Engineer: The target is a putative methyltransferase from a viral metagenome, possibly just one domain of it.

Target sequence: MIDLSKFNYDKDGKIKLHLGCGNQDYHDKGFINVDIRPLNHVDIITDLNKDFDLPDNCVDEIVANSVLEHFPMGNLNSDTPYANSIKILKEWKRVLKDKGTITCKVPNMFALCRDYTNGKIEVIEFFRYIYGAQNYPSNVHLAGFDKIVFTMIAELVDFKHMEFMHHEKDDDMFNELTDWEMRVRFIK

Starting minibinder: QTLEELQRELAWLYHEFKAEDMNLRFNLKNAKDDEEKSKEIEKEIKKVTKDYIKDRAEILEKMKEVLQ

Backbone model:
């Protein structure tokens, strides 16, 4: 089991994970940086498509900006088309304490399709959101979400609360939210 | 504004309403044991529904004008 007590970035002693951090360092915001790549600011090197080496109920908060869309959603020809997305979120829920939160930012498939049809998004930008930037081999998108899909996923994972957040109302959001992205908060 | 554009706006409005209504009803289900929270969520469901009905009526009125 990874020992989280050696990380004391949060002034109030909260344990907060910044999953899939990439080049973004959230130490100054009190977060433990987690990524598959061994970058200088990464505290925990792990593959998020696998279970954490962490006990149940040990984390107060999880932030995952542009992470969930990079993992296969599931077998879309099956009765459980979201099964892998659900599995990942159940693992994130497992390590959360009661009343712990997960905040995710992902592309909003409805907003993208709406604005593609009304001419408000350029075609290359639309493709970048749909397929990923592909500026390196693993930067591809393999799952798609809209608000209705996320609500169905929240029910299947069994979260106690969820909300979609506006950029202007959310001081604890660390990335700018575009018109074609959505931010969802789940509460255990 | 064409009839086809107004029909698309009506569909987009319904999607956003459905998304918000489903989210609120999910939270209401999970707040059954908290009477004050349940009342607050029920009030928000009514407001969202009222706002949807108003916005839908405005689009329908525009469609009537186009069809003259």
């Amino acid at each position: 089991m990874i020992d989280l007590s050696k990380f004391n970035y949060d002034k109030d002693g909260k344990i907060k994970l910044h999953l899939g951090c990439g080049n973004q360092d959230y130490h100054d915001k009190g977060f433990i940086n987690v990524d598959i790549r061994p970058l200088n600011h990464v505290d925990i090197i792990t593959d998020l498509n696998k279970d954490f080496d962490l006990p149940d109920n040990c984390v107060d908060e999880i932030v995952a900006n542009s992470v969930l869309e990079h993992f296969p959603m599931g077998n879309l020809n099956s009765d459980t088309p979201y099964a892998n997305s659900i599995k990942i979120l159940k693992e994130w829920k497992r390590v959360l304490k009661d009343k712990g939160t997960i905040t995710c930012k992902v592309p909003n498939m409805f907003a993208l399709c709406r604005d593609y049809t009304n001419g408000k998004i350029e075609v290359i930008e639309f493709f970048r959101y749909i397929y990923g930037a592909q500026n390196y081999p693993s930067n591809v998108h393999l799952a798609g979400f809209d608000k209705i899909v996320f609500t169905m996923i929240a029910e299947l994972v069994d979260f106690k609360h969820m909300e979609f957040m506006h950029h202007e109302k959310d001081d604890d959001m660390f990335n700018e939210l575009t018109d074609w992205e959505m931010r969802v908060r789940f509460i255990k | 504004q064409t009839l086809e554009e107004l029909q698309r706006e009506l569909a987009w409005l319904y999607h956003e309403f459905k998304a918000e209504d489903m989210n609120l009803r999910f939270n209401l289900k999970n707040a059954k044991d908290d009477e004050e929270k349940s009342k607050e969520i029920e009030k928000e469901i009514k407001k969202v529904t009222k706002d949807y009905i108003k916005d839908r009526a405005e689009i329908l009125e525009k469609m009537k004008e186009v069809l003259q």

Analyst: Every structure and every effect on binding here is a computed prediction, not a measurement.

Engineer: What does Trp12→Tyr + Lys18→Glu do to the binder?

Analyst: Predicted binding is essentially unchanged, so the starting design remains the running best. Both sites lie in the binder's first helix. Tyr12 covers the same target residues as tryptophan, Phe110, Arg114 and Asn118, and adds a hydrogen bond to Asn118. Glu18 touches the target's Ile148 as lysine did, despite the reversed charge.

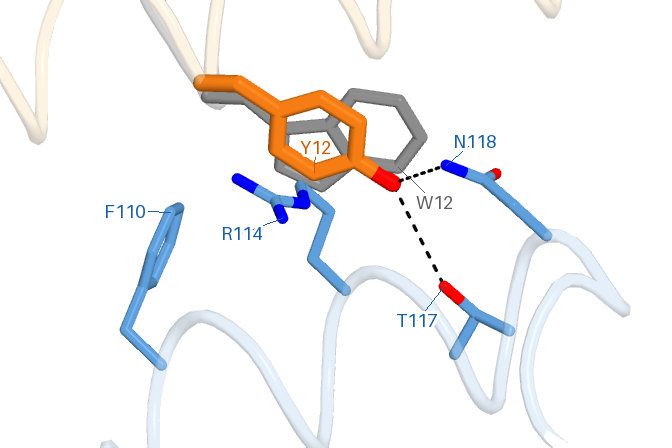
Trp12→Tyr near the target's Phe110, Arg114 and Asn118, with the old side chain gray, the new one orange and target residues blue. In every panel, a dashed line is a polar contact in that particular model; the text goes by what most predictions agree on, which may be fewer bonds.

Engineer: And His15→Tyr + Asn23→Leu?

Analyst: Predicted binding is improved, and this mutant becomes the running best. Tyr15 keeps histidine's contacts with the target's Phe110 and Ile148, and adds hydrogen bonds to Asp146 and the Lys147 backbone. Leu23 gives up asparagine's hydrogen bond to the target's Met162 backbone, but offers a nonpolar side chain to Met162 and Phe164. Either edit could account for the gain.

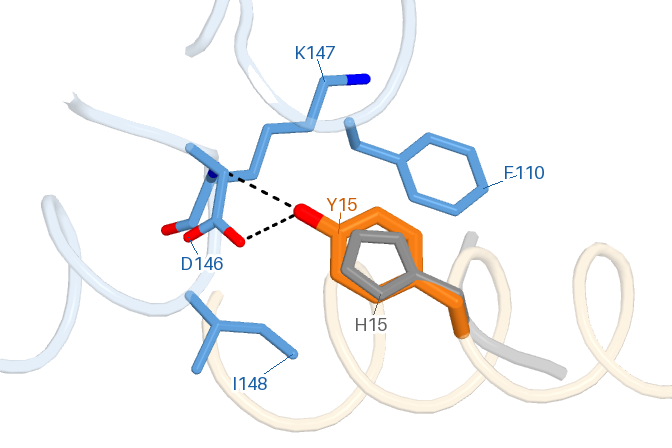
His15→Tyr beside the target's Phe110, Asp146, Lys147 and Ile148.

Engineer: How about Tyr15→Glu + Phe26→Trp?

Analyst: This is a far poorer predicted binder. Of tyrosine's partners on the target, Glu15 retains only Phe110, and its negative charge probably sits badly near Asp146. Trp26 keeps phenylalanine's contacts with the target's Ala154, Glu155, Phe159, His161 and Met162, reaches Thr151 and hydrogen-bonds to Glu155. The visible damage is therefore mostly at position 15.

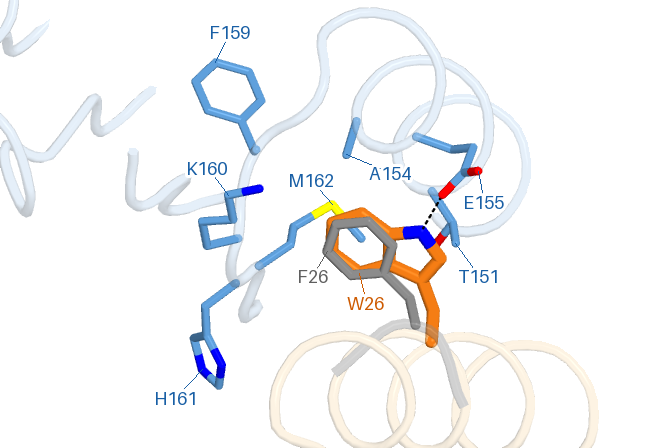
Phe26→Trp among the target's Thr151, Ala154, Glu155, Phe159 and Met162.

Engineer: What happens with Ala19→Lys + Phe26→Ile?

Analyst: Predicted binding is sharply reduced, and the binder has no reliable placement, so the new contacts are unknown. Ala19 lay against the target's Lys147 and Ile148, where a long, positive side chain may clash. Isoleucine also removes the broad ring at position 26.

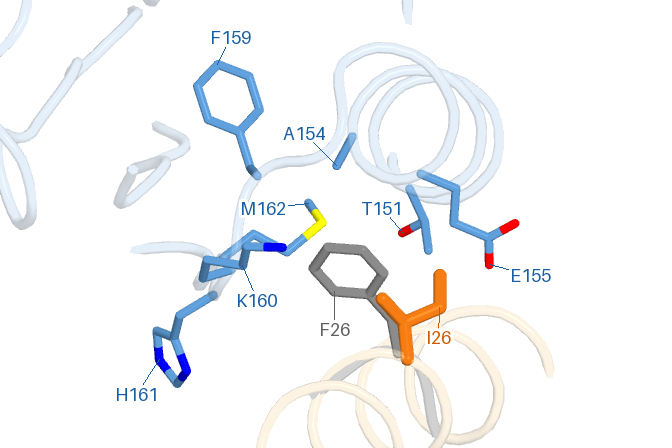
Phe26→Ile laid onto the earlier design's pose, near the target's Ala154, Glu155, Phe159 and Met162.

Engineer: Trp12→Gln + Asn27→Lys?

Analyst: The mutant is a much poorer predicted binder. Gln12 touches the target's Phe110 but loses Arg114 and Asn118. Lys27 still rests against the target's His161, but without asparagine's hydrogen bonds to that residue and the Met162 backbone. A short amide may suit this exposed strand better than a long, flexible amine.

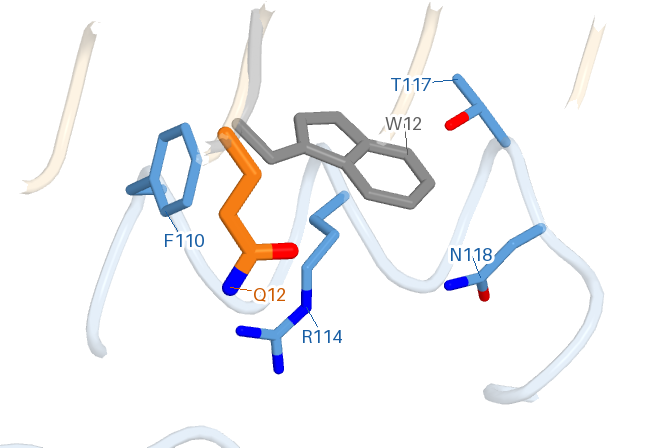
Trp12→Gln near the target's Phe110, Arg114 and Asn118.

Engineer: What about Lys18→Ala + Phe26→Tyr?

Analyst: Again, predicted binding is greatly reduced. Ala18 no longer reaches the target's Ile148. Tyr26 hydrogen-bonds to the target's backbone at Ala154 and Phe159, but loses phenylalanine's close fit against Phe159, His161 and Met162. The hydroxyl may shift the ring out of its seat.

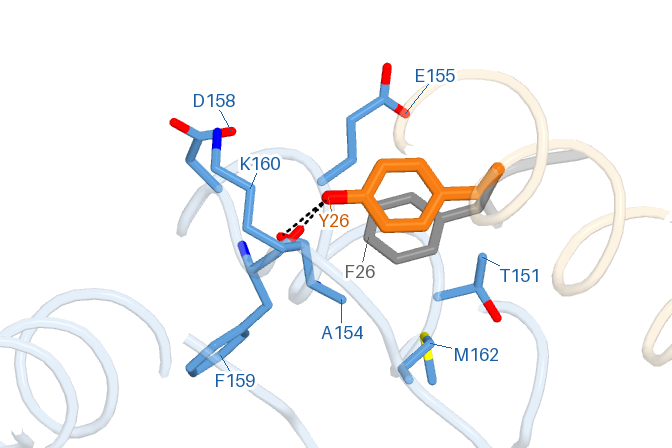
Phe26→Tyr beside the target's Ala154, Glu155, Phe159 and Met162.

Engineer: How does Trp12→Tyr + Tyr15→Leu fare?

Analyst: It is a poorer predicted binder. Tyr12 stays against the target's Phe110 and Arg114, trading Asn118 for a hydrogen bond to Thr117. Leu15 keeps only the target's Phe110 and has no hydroxyl to offer Asp146. Since Tyr12 was tolerated earlier, position 15 is the likelier cause.

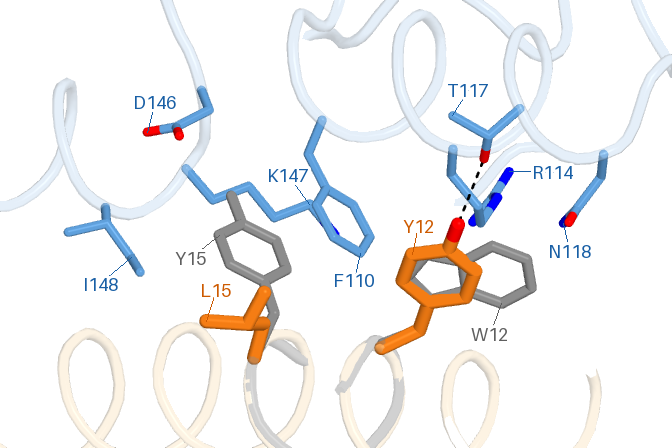
Trp12→Tyr + Tyr15→Leu near the target's Phe110, Arg114, Thr117, Asp146 and Ile148.

Engineer: And Ala19→Ile + Leu23→His?

Analyst: Predicted binding is heavily reduced, with no dependable bound arrangement. Isoleucine may crowd the target's Lys147 and Ile148, while histidine brings polarity to where leucine met Met162 and Phe164. Both explanations are guesses from the earlier structure.

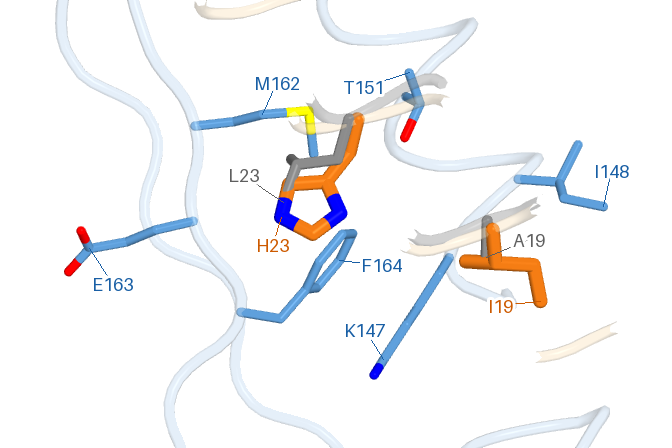
Ala19→Ile + Leu23→His near the target's Lys147, Ile148, Met162 and Phe164.

Engineer: What comes of Ala19→Gly + Asn30→Tyr?

Analyst: A far poorer predicted binder, which again cannot be placed with confidence. Glycine removes the methyl group facing the target's Lys147 and Ile148, and tends to loosen a helix. Tyrosine adds bulk where Asn30 met the target's Lys160. Their effects cannot be separated.

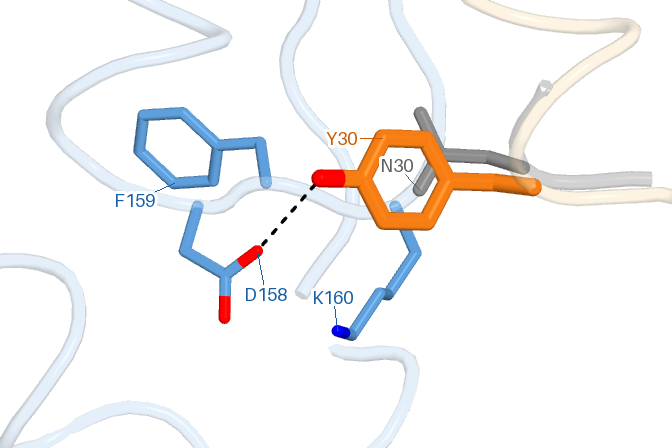
Asn30→Tyr near the target's Asp158, Phe159 and Lys160.

Engineer: Tyr15→Asn + Asn27→Tyr?

Analyst: Predicted binding is reduced by a wide margin. Asn15 touches only the target's Phe110, apparently too short to reach Asp146 and Ile148. Tyr27 keeps the hydrogen bond to the target's Met162 backbone, but merely leans against His161 instead of bonding to it. The binder's Phe26 also loses the target's Phe159.

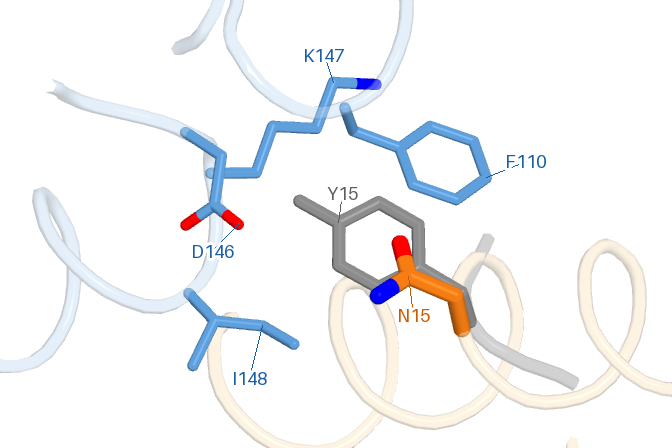
Tyr15→Asn beside the target's Phe110, Asp146, Lys147 and Ile148.

Engineer: What does Trp12→Asp + Leu23→Phe do?

Analyst: It leaves predicted binding about unchanged, and the running best stands. Asp12 still meets the target's Phe110 and Arg114, though not Asn118. Phe23 keeps the target's Met162 and Phe164 and extends to Thr151, while the binder's Tyr15 loses its backbone hydrogen bond. Tryptophan seems dispensable at position 12, unless the ring at 23 offsets its loss.

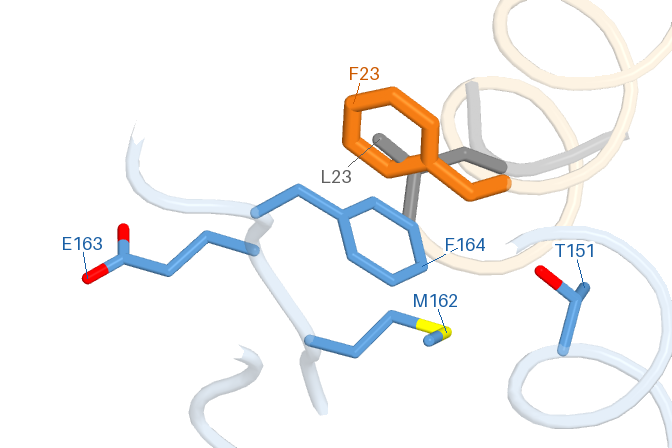
Leu23→Phe beside the target's Thr151, Met162 and Phe164.

Engineer: How about Tyr15→Arg + Phe26→Trp?

Analyst: This one is a much poorer predicted binder. Arg15 keeps the target's Phe110 and forms a salt bridge with Asp146, but loses Ile148 and the Lys147 backbone. Trp26 again adds the target's Thr151 and a hydrogen bond to Glu155. Complementary charge does not rescue this pair, and tryptophan could carry a cost that its contacts don't show.

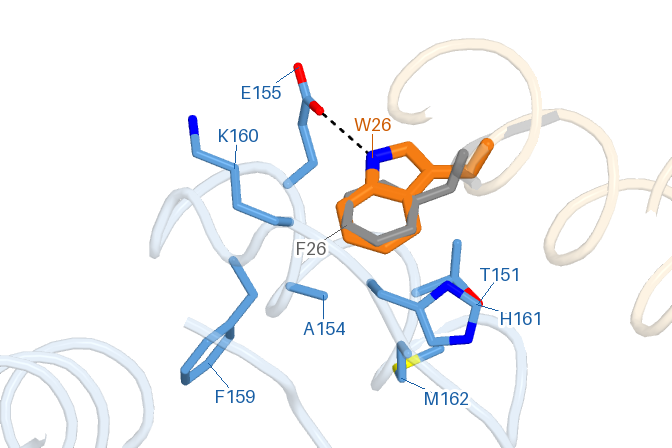
Phe26→Trp near the target's Thr151, Glu155, Phe159, His161 and Met162.

Engineer: And Leu23→Ala + Phe26→Leu?

Analyst: Predicted binding is reduced. Ala23 still touches the target's Met162 and Phe164, but Leu26 keeps only Ala154 and Glu155, and the binder's Asn27 loses its hydrogen bond to the target's His161. The smaller side chains probably leave this patch underfilled.

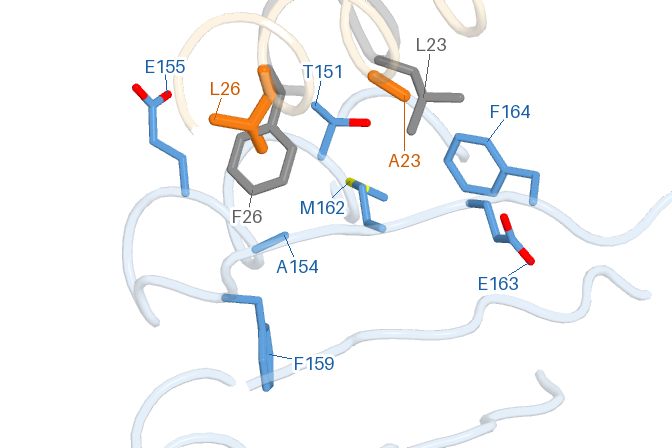
Leu23→Ala + Phe26→Leu facing the target's Ala154, Glu155, Met162 and Phe164.

Engineer: What about Met22→Leu + Phe26→Tyr?

Analyst: The result is a far poorer predicted binder. Leu22 keeps methionine's contact with the target's Ile148 and adds Thr151. Tyr26 again hydrogen-bonds to the target's backbone while giving up the close fit against Phe159 and His161. A large drop with different partner edits casts suspicion on the tyrosine.

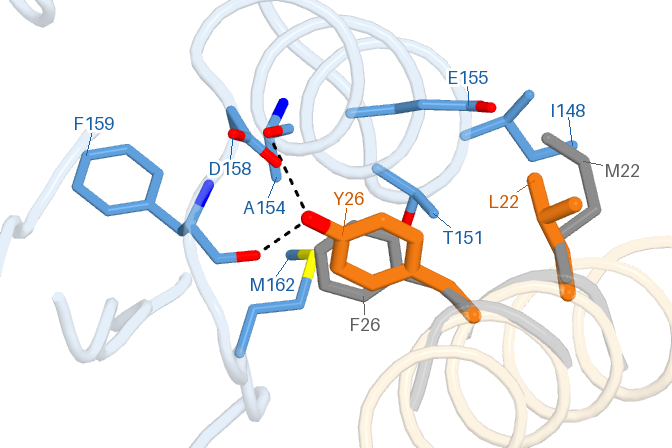
Met22→Leu + Phe26→Tyr near the target's Ile148, Thr151, Ala154 and Phe159.

Engineer: Ala19→Glu + Phe26→Met?

Analyst: Predicted binding is severely reduced, and no trustworthy complex emerges. Glutamate might in principle pair with the target's Lys147, but the space may suit only alanine. Flexible methionine may also be a weak substitute for the flat ring at position 26.

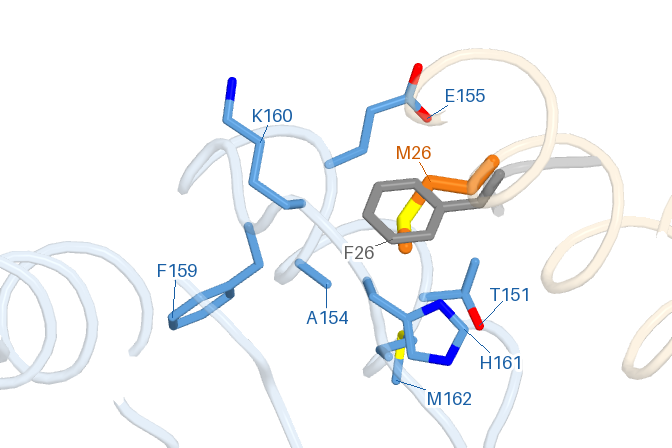
Phe26→Met near the target's Ala154, Glu155, Phe159 and Met162.

Engineer: How does Glu16→Leu + Asn30→Thr turn out?

Analyst: It makes a poorer predicted binder. Leu16 touches the target's Phe110 as glutamate did, and Thr30 stays against the target's Lys160, adding a hydrogen bond to its backbone. The contacts don't explain the decline, though losing a negative charge near the target's Lys147 might matter.

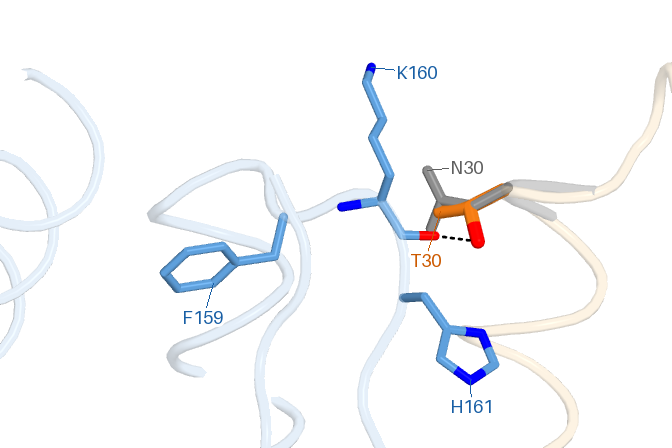
Asn30→Thr beside the target's Phe159, Lys160 and His161.

Engineer: And Tyr15→Ile + Glu16→Tyr?

Analyst: Predicted binding is reduced here too. Ile15 keeps only the target's Phe110, losing Ile148 and tyrosine's hydrogen bonds. Tyr16 leaves Phe110 and only grazes the target's Lys147, so a tyrosine one position along does not restore those contacts.

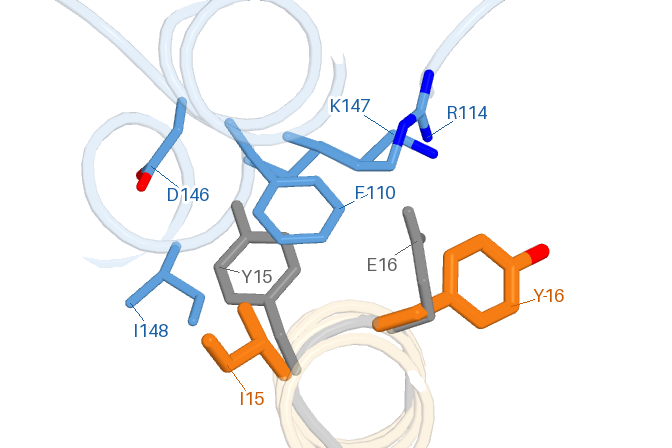
Tyr15→Ile + Glu16→Tyr near the target's Phe110, Asp146, Lys147 and Ile148.

Engineer: What happens with Asn30→Gly + Leu67→Lys?

Analyst: This mutant is a better predicted binder and becomes the running best. Gly30 just brushes the target's Lys160, which asparagine rested against. Position 67, in the binder's second helix, makes no lasting target contact before or after, and the binder's Trp12 loses the target's Asn118. These contacts don't account for the gain, and neither edit can be credited alone.

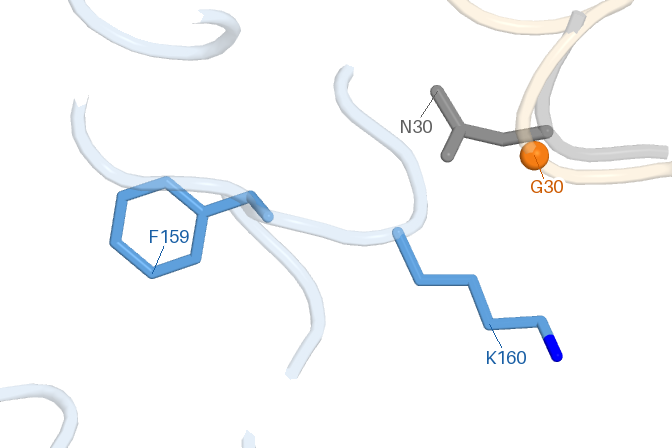
Asn30→Gly beside the target's Phe159 and Lys160.

Engineer: Which design is best overall?

Analyst: That one, carrying His15→Tyr + Asn23→Leu + Asn30→Gly + Leu67→Lys. It is a far better predicted binder than the start, with a confidently modelled interface.

Final sequence: QTLEELQRELAWLYYEFKAEDMLLRFNLKGAKDDEEKSKEIEKEIKKVTKDYIKDRAEILEKMKEVKQ

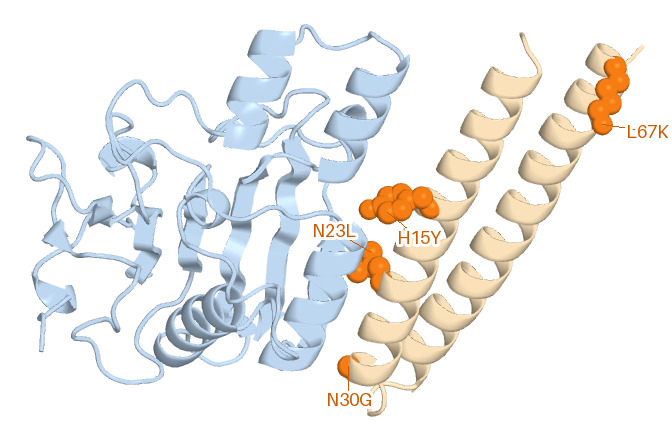
The final complex, with the target pale blue, the binder pale orange and side chains that differ from the start as orange spheres.

Engineer: So what does this target want from a binder?

Analyst: The predictions favor a single helix presenting two aromatic anchors, though paired edits make each preference an inference. The binder's Tyr15 sets its ring against the target's Phe110 and Ile148 while hydrogen-bonding to Asp146 and the Lys147 backbone. The binder's Phe26 fills the site formed by the target's Ala154, Glu155 and Phe159 through Met162. Every mutant replacing either anchor is a poorer predicted binder.

Between them, the predictions favor alanine at binder position 19, methionine at 22 against the target's Ile148 and Thr151, and leucine or perhaps phenylalanine at 23 against the target's Met162 and Phe164. The binder's Asn27 hydrogen-bonds to the target's His161 and the Met162 backbone, while the binder's Glu16 and Lys29 form salt bridges with the target's Lys147 and Glu155, respectively. Binder position 12 accepts some variety, and 30 appears to need no side chain.

The predictions argue against enlarging or removing the methyl group at 19, putting charged or aliphatic side chains at 15, lengthening the side chain at 27, and trading the fit of Phe26 for extra hydrogen bonds.